Side chain swaps in a minibinder against 5-demethoxyubiquinone hydroxylase

The target is an archaeal protein annotated as mitochondrial 5-demethoxyubiquinone hydroxylase. Its site spans helices and neighboring loops, and mixes aliphatic, aromatic and charged side chains.

The target sequence is: MMKKILAVEEIIRLLNEDFVGEIEATLIYVRNAFVMDRCEPSRVTEDIAIDEMRHMYWLADLIVKRGGKPSMEHKELDFGGDDLKSQLERQMALETEGIERYKQQIDAIDDAEVVGVLKHILDEEKRHRKEFRMRLERINE

The starting binder, 89 residues long, is: NFDTEEARDKARRQLMKVLREVYKYFAKKGKITSPEGFNTTLKLILFLFFVKRNDEEGEKLQKELEEIVGGMSDEVKKAFKEFVDFLNN

Structure prediction before any mutation:
Amino acid sequence: MMKKILAVEEIIRLLNEDFVGEIEATLIYVRNAFVMDRCEPSRVTEDIAIDEMRHMYWLADLIVKRGGKPSMEHKELDFGGDDLKSQLERQMALETEGIERYKQQIDAIDDAEVVGVLKHILDEEKRHRKEFRMRLERINE
Amino acid sequence: NFDTEEARDKARRQLMKVLREVYKYFAKKGKITSPEGFNTTLKLILFLFFVKRNDEEGEKLQKELEEIVGGMSDEVKKAFKEFVDFLNN
């Protein structure tokens, strides 16, 4: 099945969905890292927040190179609540949403540079979900 | 050198120090999730994004942040100065 050739404006729109998603993840993970009761989940969440800032940088670079402008809008943030379990559950949900979005975009976009970057981000998002899942599975131990 | 991902990651870690002091400042005021707190955090993240990518936007954000941070604790001011000094290394 051949990929549809997307107009550059559509590629920019998809990349901006990703950029906004990374802003939201960064803000959520930064706040949660500072409020978490356990040192290891806090440190893991802080490290992953830094990865999301790195994704923001890469996505913005792709957008600007194609004549677009990174979107600074974000939706109302959902931090998952005040306990470690709900925070990790929310963070896993965010990673799952991103993984699904990146997979669909990789299948839809016919721009090799964009696809290469999105595949790399996808691999990191899968690792993030594993890290959060591991901490969630051990929360009652 | 802001040209490597390693150098950019070091800058991101410096940013996290500023964000922690901002969090502490707003936590003492009893308003961790205030619009002012979120706006400050977002501007700091975007400042790091723009600082070496678009000199005009980075300079604008720096001036805005200097004004915002100037109204905060000495700890926030110190952390922000150290962050800016690190970026200008």

Nothing here is measured in a lab: every structure and every effect is a computer prediction. Each design is made from the best one so far, called the reference, and compared with it.

What does Phe38Trp, in the binder's second helix, do to the starting design? It is predicted to leave binding about the same, so phenylalanine stays. Phenylalanine rests against the target's loop residues Leu77 and Phe79. The larger tryptophan keeps Leu77 and trades Phe79 for the target's His74, apparently an even exchange.

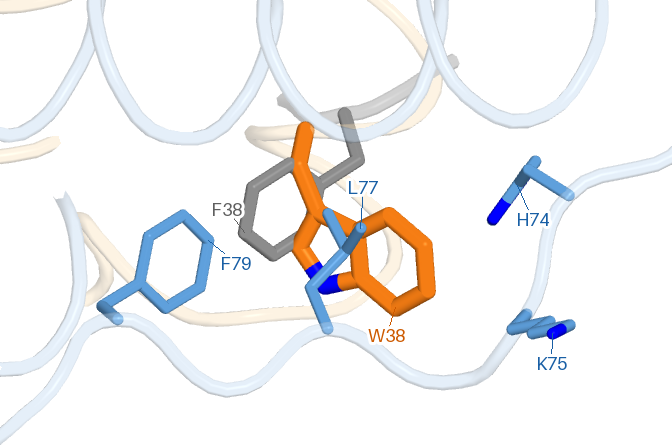
Phe38Trp is shown with the old side chain in gray, the new one in orange, and target His74, Lys75, Leu77 and Phe79 in blue. Only one of the repeated predictions is pictured each time, with dashes for its possible hydrogen bonds; the description keeps to bonds found in a majority of the models.

How does Phe38Val fare at the same position? It is predicted to improve binding and becomes the reference. Valine touches only the target's Leu77, while binder Thr33 takes up the contact with target Phe79 and binder Arg13 leaves target Ile50. A small side chain may let the binder settle against this loop better than either aromatic does.

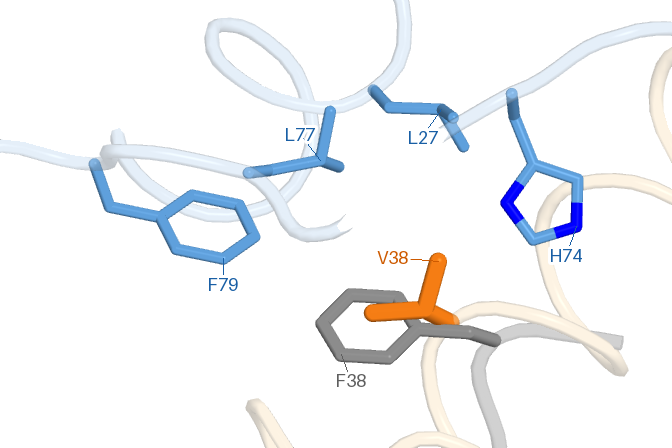
Phe38Val is shown beside target Leu27, His74, Leu77 and Phe79.

What happens with Phe49Leu, farther along the second helix? The swap is expected to help and is carried forward. Like phenylalanine, leucine meets the target's Phe19, Tyr57 and Ala60, but it reaches Met56 in place of Pro70. Elsewhere, binder Arg13 picks up target Asp47 and Ile50, and binder Leu42 meets target Ile23. A branched aliphatic group probably fits this hydrophobic patch better than a flat ring.

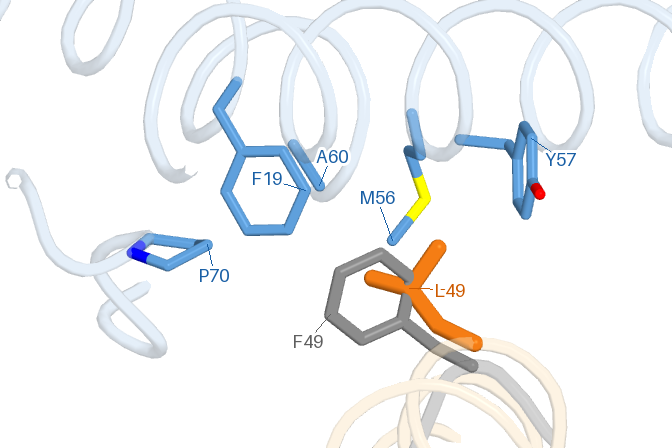
Phe49Leu appears among target Phe19, Met56, Tyr57, Ala60 and Pro70.

What if Leu42Lys puts a charge on that helix? The effect is computed to be neutral, and the reference stands. Leucine lies against the target's Ile23, whereas lysine runs along its Leu27 and His74 and hydrogen bonds to the backbone of its Met72. Binder Thr33 also reaches target Arg31. These gains may only repay the cost of partly shielding a charge from water.

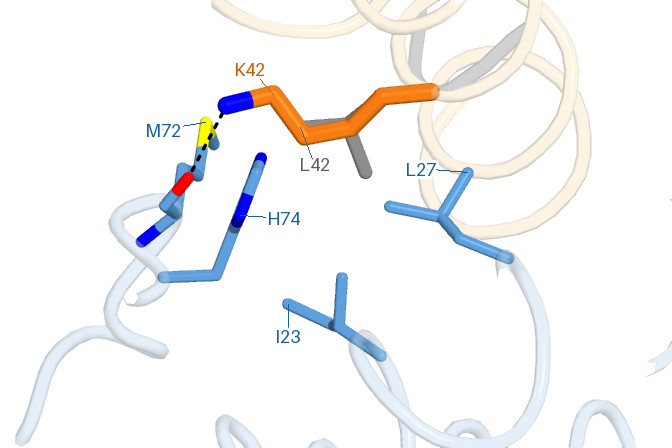
Leu42Lys is drawn with target Ile23, Leu27, Met72 and His74.

How does the target receive Leu49Tyr? This swap is predicted to weaken binding, so leucine stays. Tyrosine holds on to the target's Tyr57 and Ala60 but loses Phe19 and Met56. Binder Arg13 also parts from target Asp47 and Ile50, and binder Phe50 from target Pro70. The long ring with its polar tip seems unable to sit where leucine does.

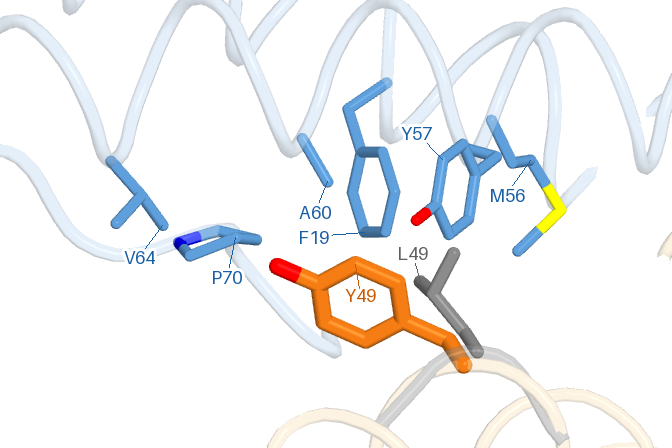
Leu49Tyr is shown among target Phe19, Met56, Tyr57, Ala60, Val64 and Pro70.

And what of Phe50Tyr, one residue along? Predicted binding is essentially unchanged, and the swap is set aside. Phenylalanine touches the target's Pro70 and Met72, and tyrosine keeps only Met72. That suggests the proline contact contributes little and that this spot has room for a hydroxyl.

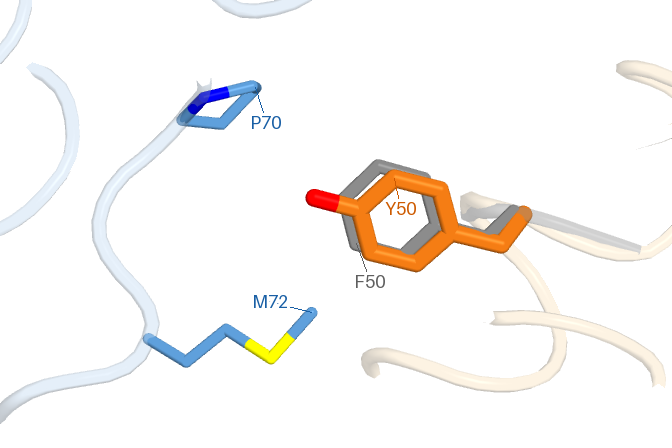
Phe50Tyr appears beside target Pro70 and Met72.

Does Asn54Gly, in a binder loop, make a difference? It is expected neither to help nor to hurt, so asparagine remains. Neither residue has a lasting contact with the target, and the extra backbone freedom of glycine brings no evident benefit.

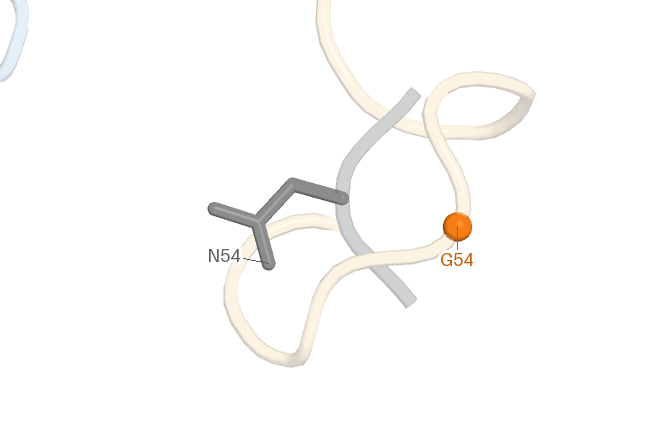
Asn54Gly is shown with no target residue near enough to draw.

What comes of Glu5Asp, which shortens an acidic side chain in the first helix? The swap is computed to be neutral and is not kept. Aspartate retains the contact with target Arg54 and the hydrogen bond to target Trp58, though it no longer lies against that ring. Binder Arg13 loses target Asp47 and Ile50 as well, so those contacts appear dispensable here.

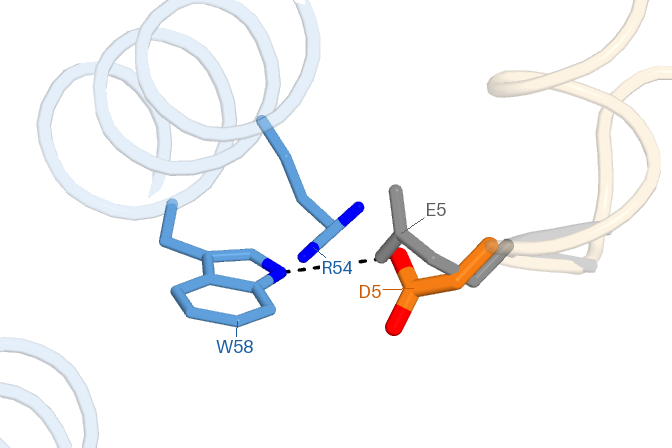
Glu5Asp is drawn with target Arg54 and Trp58.

How does Glu57Ile, in the third helix, compare with the reference? It is predicted to bind about equally well, and glutamate stays. Both side chains touch the target's Met72, so the hydrophobic replacement finds no new partner. Meanwhile, binder Leu42 slips away from target Ile23.

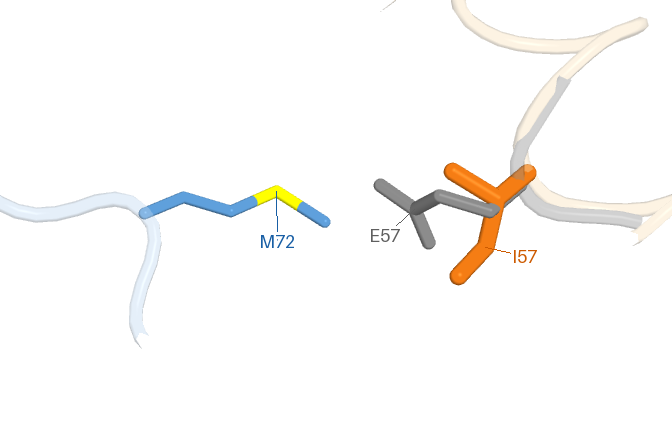
Glu57Ile appears next to target Met72.

What does Thr33Tyr do in the loop before the second helix? No real change in binding is predicted, and threonine is retained. Threonine touches only the target's Phe79. Tyrosine keeps that contact, leans on target Arg31, and hydrogen bonds to both Arg31 and target Asp82. Such bonds compete with water, which may explain why they add so little.

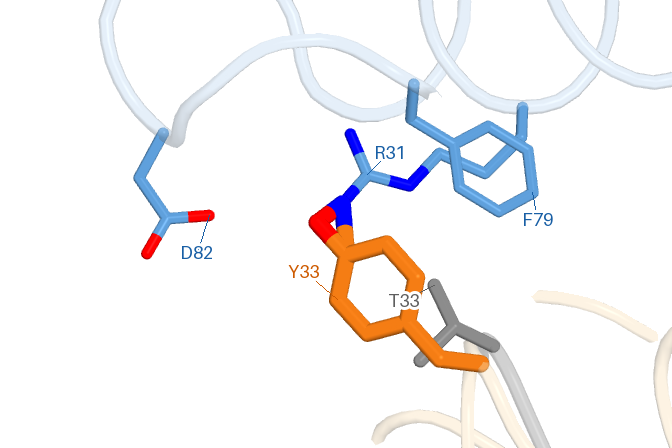
Thr33Tyr is shown with target Arg31, Phe79 and Asp82.

What if Leu19Lys puts a charge on the first helix? It is predicted to impair binding severely and is dropped. Leucine covers the target's Val30 and Phe34, while lysine keeps only Val30. Nearby contacts rearrange too: binder Met16 loses target Phe34, binder Tyr23 shifts from target Val35 to Arg31, and binder Ile32 and Thr33 reach target Phe34 and Arg31, respectively. The likely cause is a charged group disrupting a hydrophobic cluster.

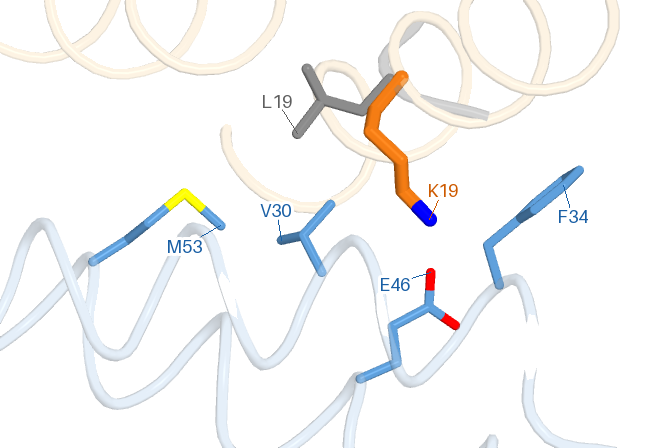
Leu19Lys is drawn among target Val30, Phe34, Glu46 and Met53.

How does Arg12Trp + Arg53Met, with a swap in each of the first two helices, turn out? The pair is computed to be unfavorable, so both arginines stay. Tryptophan keeps the target's Ile50 and Met53 but loses its Arg54. The new methionine lies against target Tyr57, Ala60 and Asp61 but cannot form arginine's salt bridge to Asp61. Binder Glu5, Leu15 and Ile45 also lose packing. Either swap, or both, could be responsible.

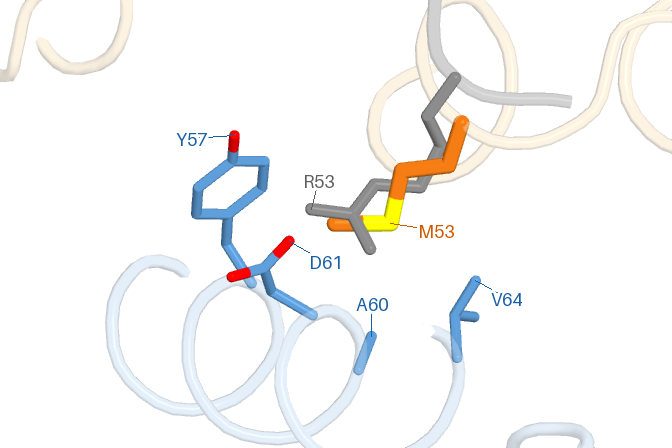
Arg53Met is shown beside target Tyr57, Ala60, Asp61 and Val64.

What about Arg12Val + Thr33Gln? This design is expected to hurt binding and is left behind. Valine reaches the target's Ile50 but not its Met53 or Arg54, and binder Glu5 loses its hold on target Arg54 and Trp58. Glutamine keeps target Phe79 and adds Arg31. The losses cast suspicion on removing binder Arg12, although that change is never tested alone.

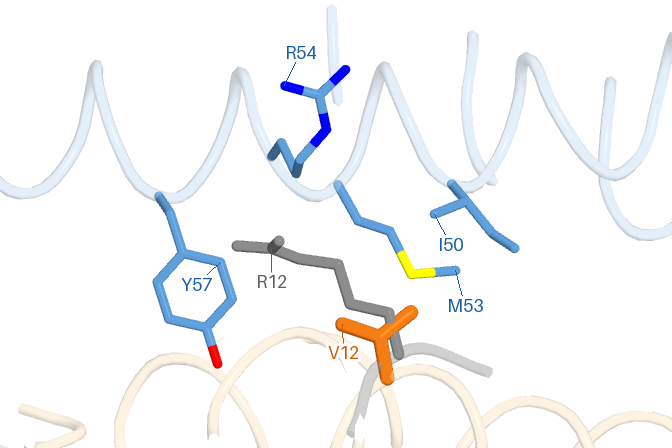
Arg12Val appears with target Ile50, Met53, Arg54 and Tyr57.

What follows from Gly37Tyr + Lys52Met, at opposite ends of the second helix? Together they are predicted to strengthen binding, and this design becomes the reference. Neither original residue touches the target consistently, but tyrosine now lies against its Arg31 and methionine against its Tyr57. Binder Ile32 also meets target Arg31 and hydrogen bonds to it through the backbone, while binder Phe50 loses target Pro70 and binder Glu57 loses target Met72. A broader interface plausibly explains the gain, though the credit cannot be divided between the swaps.

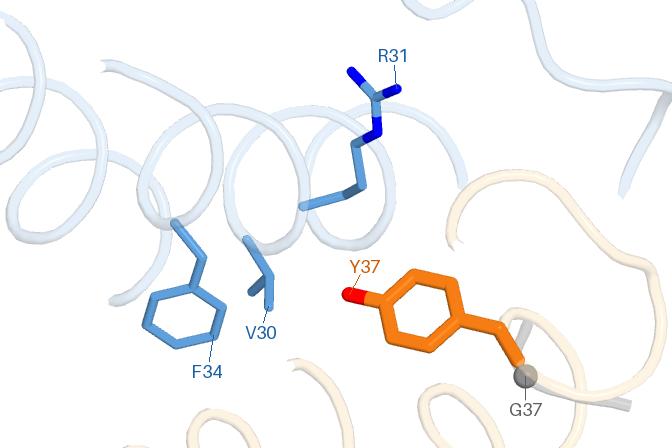
Gly37Tyr is drawn beside target Val30, Arg31 and Phe34.

How does Met16Trp + Ile32Tyr compare with this reference? It is computed to be about as favorable and is not adopted. In the first helix, tryptophan keeps the target's Val30, Phe34 and Glu46, and exchanges Ile50 for Ala33, Ala49 and Met53. In the loop, tyrosine adds target Val35 but loses the backbone hydrogen bond to target Arg31. The salt bridge with target Glu46 passes from binder Arg20 to binder Arg13. Gains and losses may cancel.

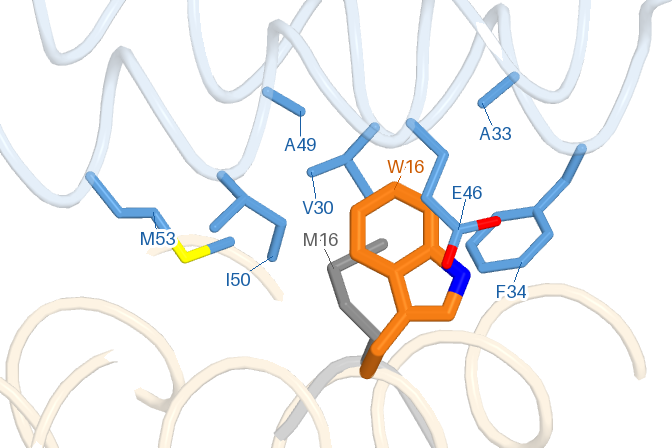
Met16Trp is shown among target Val30, Ala33, Phe34, Glu46, Ala49, Ile50 and Met53.

What does Ile32Ser + Leu42Trp bring? Predicted binding holds level, and the reference is unchanged. Serine preserves the backbone hydrogen bond to target Arg31 and replaces isoleucine's packing with a side chain hydrogen bond. Tryptophan keeps the target's Leu27 and leaves its Ile23 for Met72 and His74. With lysine also tolerated earlier, binder position 42 looks permissive.

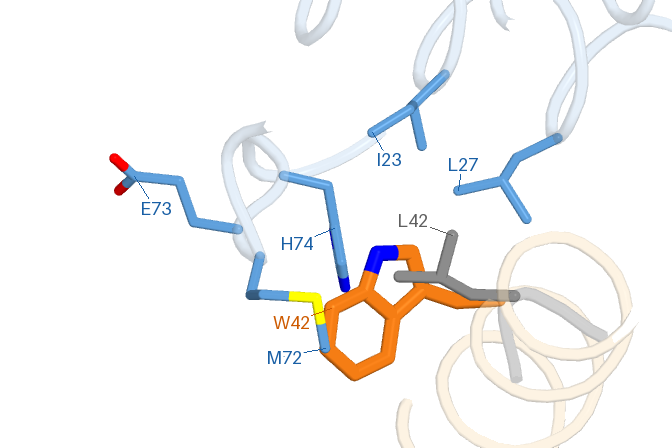
Leu42Trp appears with target Ile23, Leu27, Met72, Glu73 and His74.

What is the effect of Leu49His? It is predicted to weaken binding greatly, and leucine is kept. This variant cannot be placed on the target with confidence, so its contacts are unknown. Leucine sits among the target's Phe19, Met56, Tyr57 and Ala60, and a polar ring is presumably a poor match for such nonpolar surroundings.

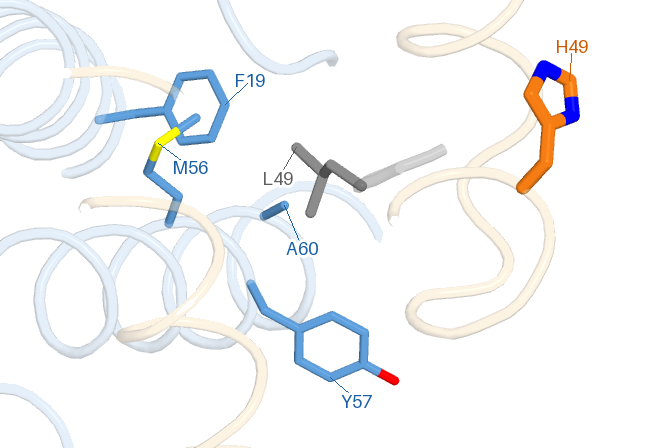
Leu49His is laid onto the reference's pose, with target Phe19, Met56, Tyr57 and Ala60.

Does moving a side chain's branch point matter, as in Leu15Ile on the first helix? The swap is expected to make little difference and is not carried forward. Both isomers touch the target's Met53, which seems to accept either shape. Binder Arg13 loses its salt bridge to target Asp47 without evident cost.

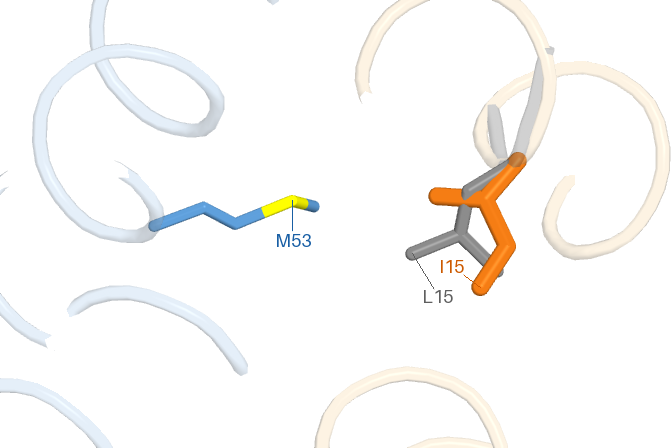
Leu15Ile is drawn next to target Met53.

How does Glu57Asp fare in the third helix? It is computed to be neutral, so glutamate remains. In the current reference, glutamate forms a salt bridge with the target's Lys69, while the shorter aspartate makes no persistent contact. That bridge therefore seems to contribute little.

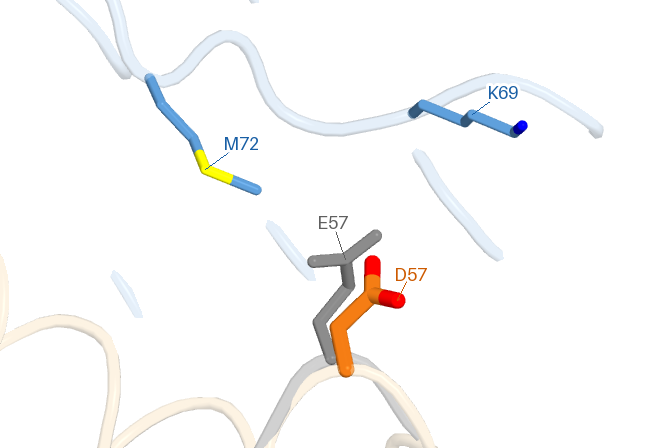
Glu57Asp is shown with target Lys69 and Met72.

The best design overall carries Gly37Tyr + Phe38Val + Phe49Leu + Lys52Met. It is predicted to bind far better than the start, and its interface is modelled with confidence.

Its sequence is: NFDTEEARDKARRQLMKVLREVYKYFAKKGKITSPEYVNTTLKLILFLLFVMRNDEEGEKLQKELEEIVGGMSDEVKKAFKEFVDFLNN

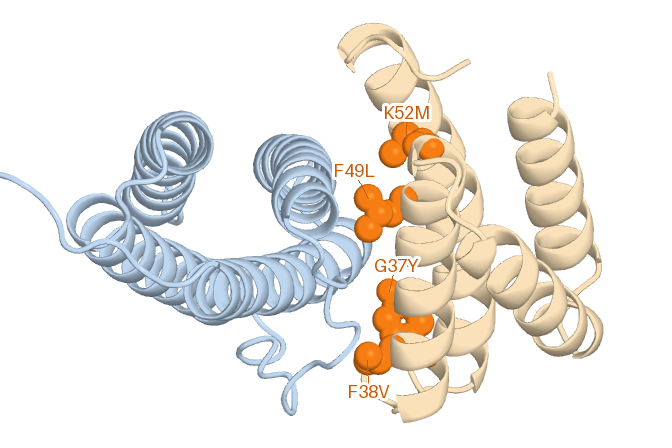
The whole final complex is shown with the target in pale blue, the binder in pale orange, and the side chains that differ from the start as orange spheres.

What, then, does this target want from a binder? The predictions favor two helices that present well-fitted hydrophobic side chains. The clearest preferences are leucine at binder position 49, against target Phe19, Met56, Tyr57 and Ala60, and leucine at binder position 19, against target Val30 and Phe34. They also favor a small valine at binder position 38 beside target Leu77, and binder Tyr37 and Met52, taken as a pair, against target Arg31 and Tyr57. Binder Arg12, lying along target Ile50, Met53 and Arg54, and binder Arg53, paired with target Asp61, look worth keeping, though the evidence comes only from combined swaps.

The predictions argue most strongly against lysine at binder position 19 and histidine at 49, and they also disfavor the other rings tried at 49 and 38. Binder positions 5, 15, 33, 42, 50, 54 and 57 tolerate the single swaps tried there, and extra bulk or hydrogen bonds at 33 and 42 bring no computed gain. Fit at the hydrophobic patches appears to matter more than simply adding contacts.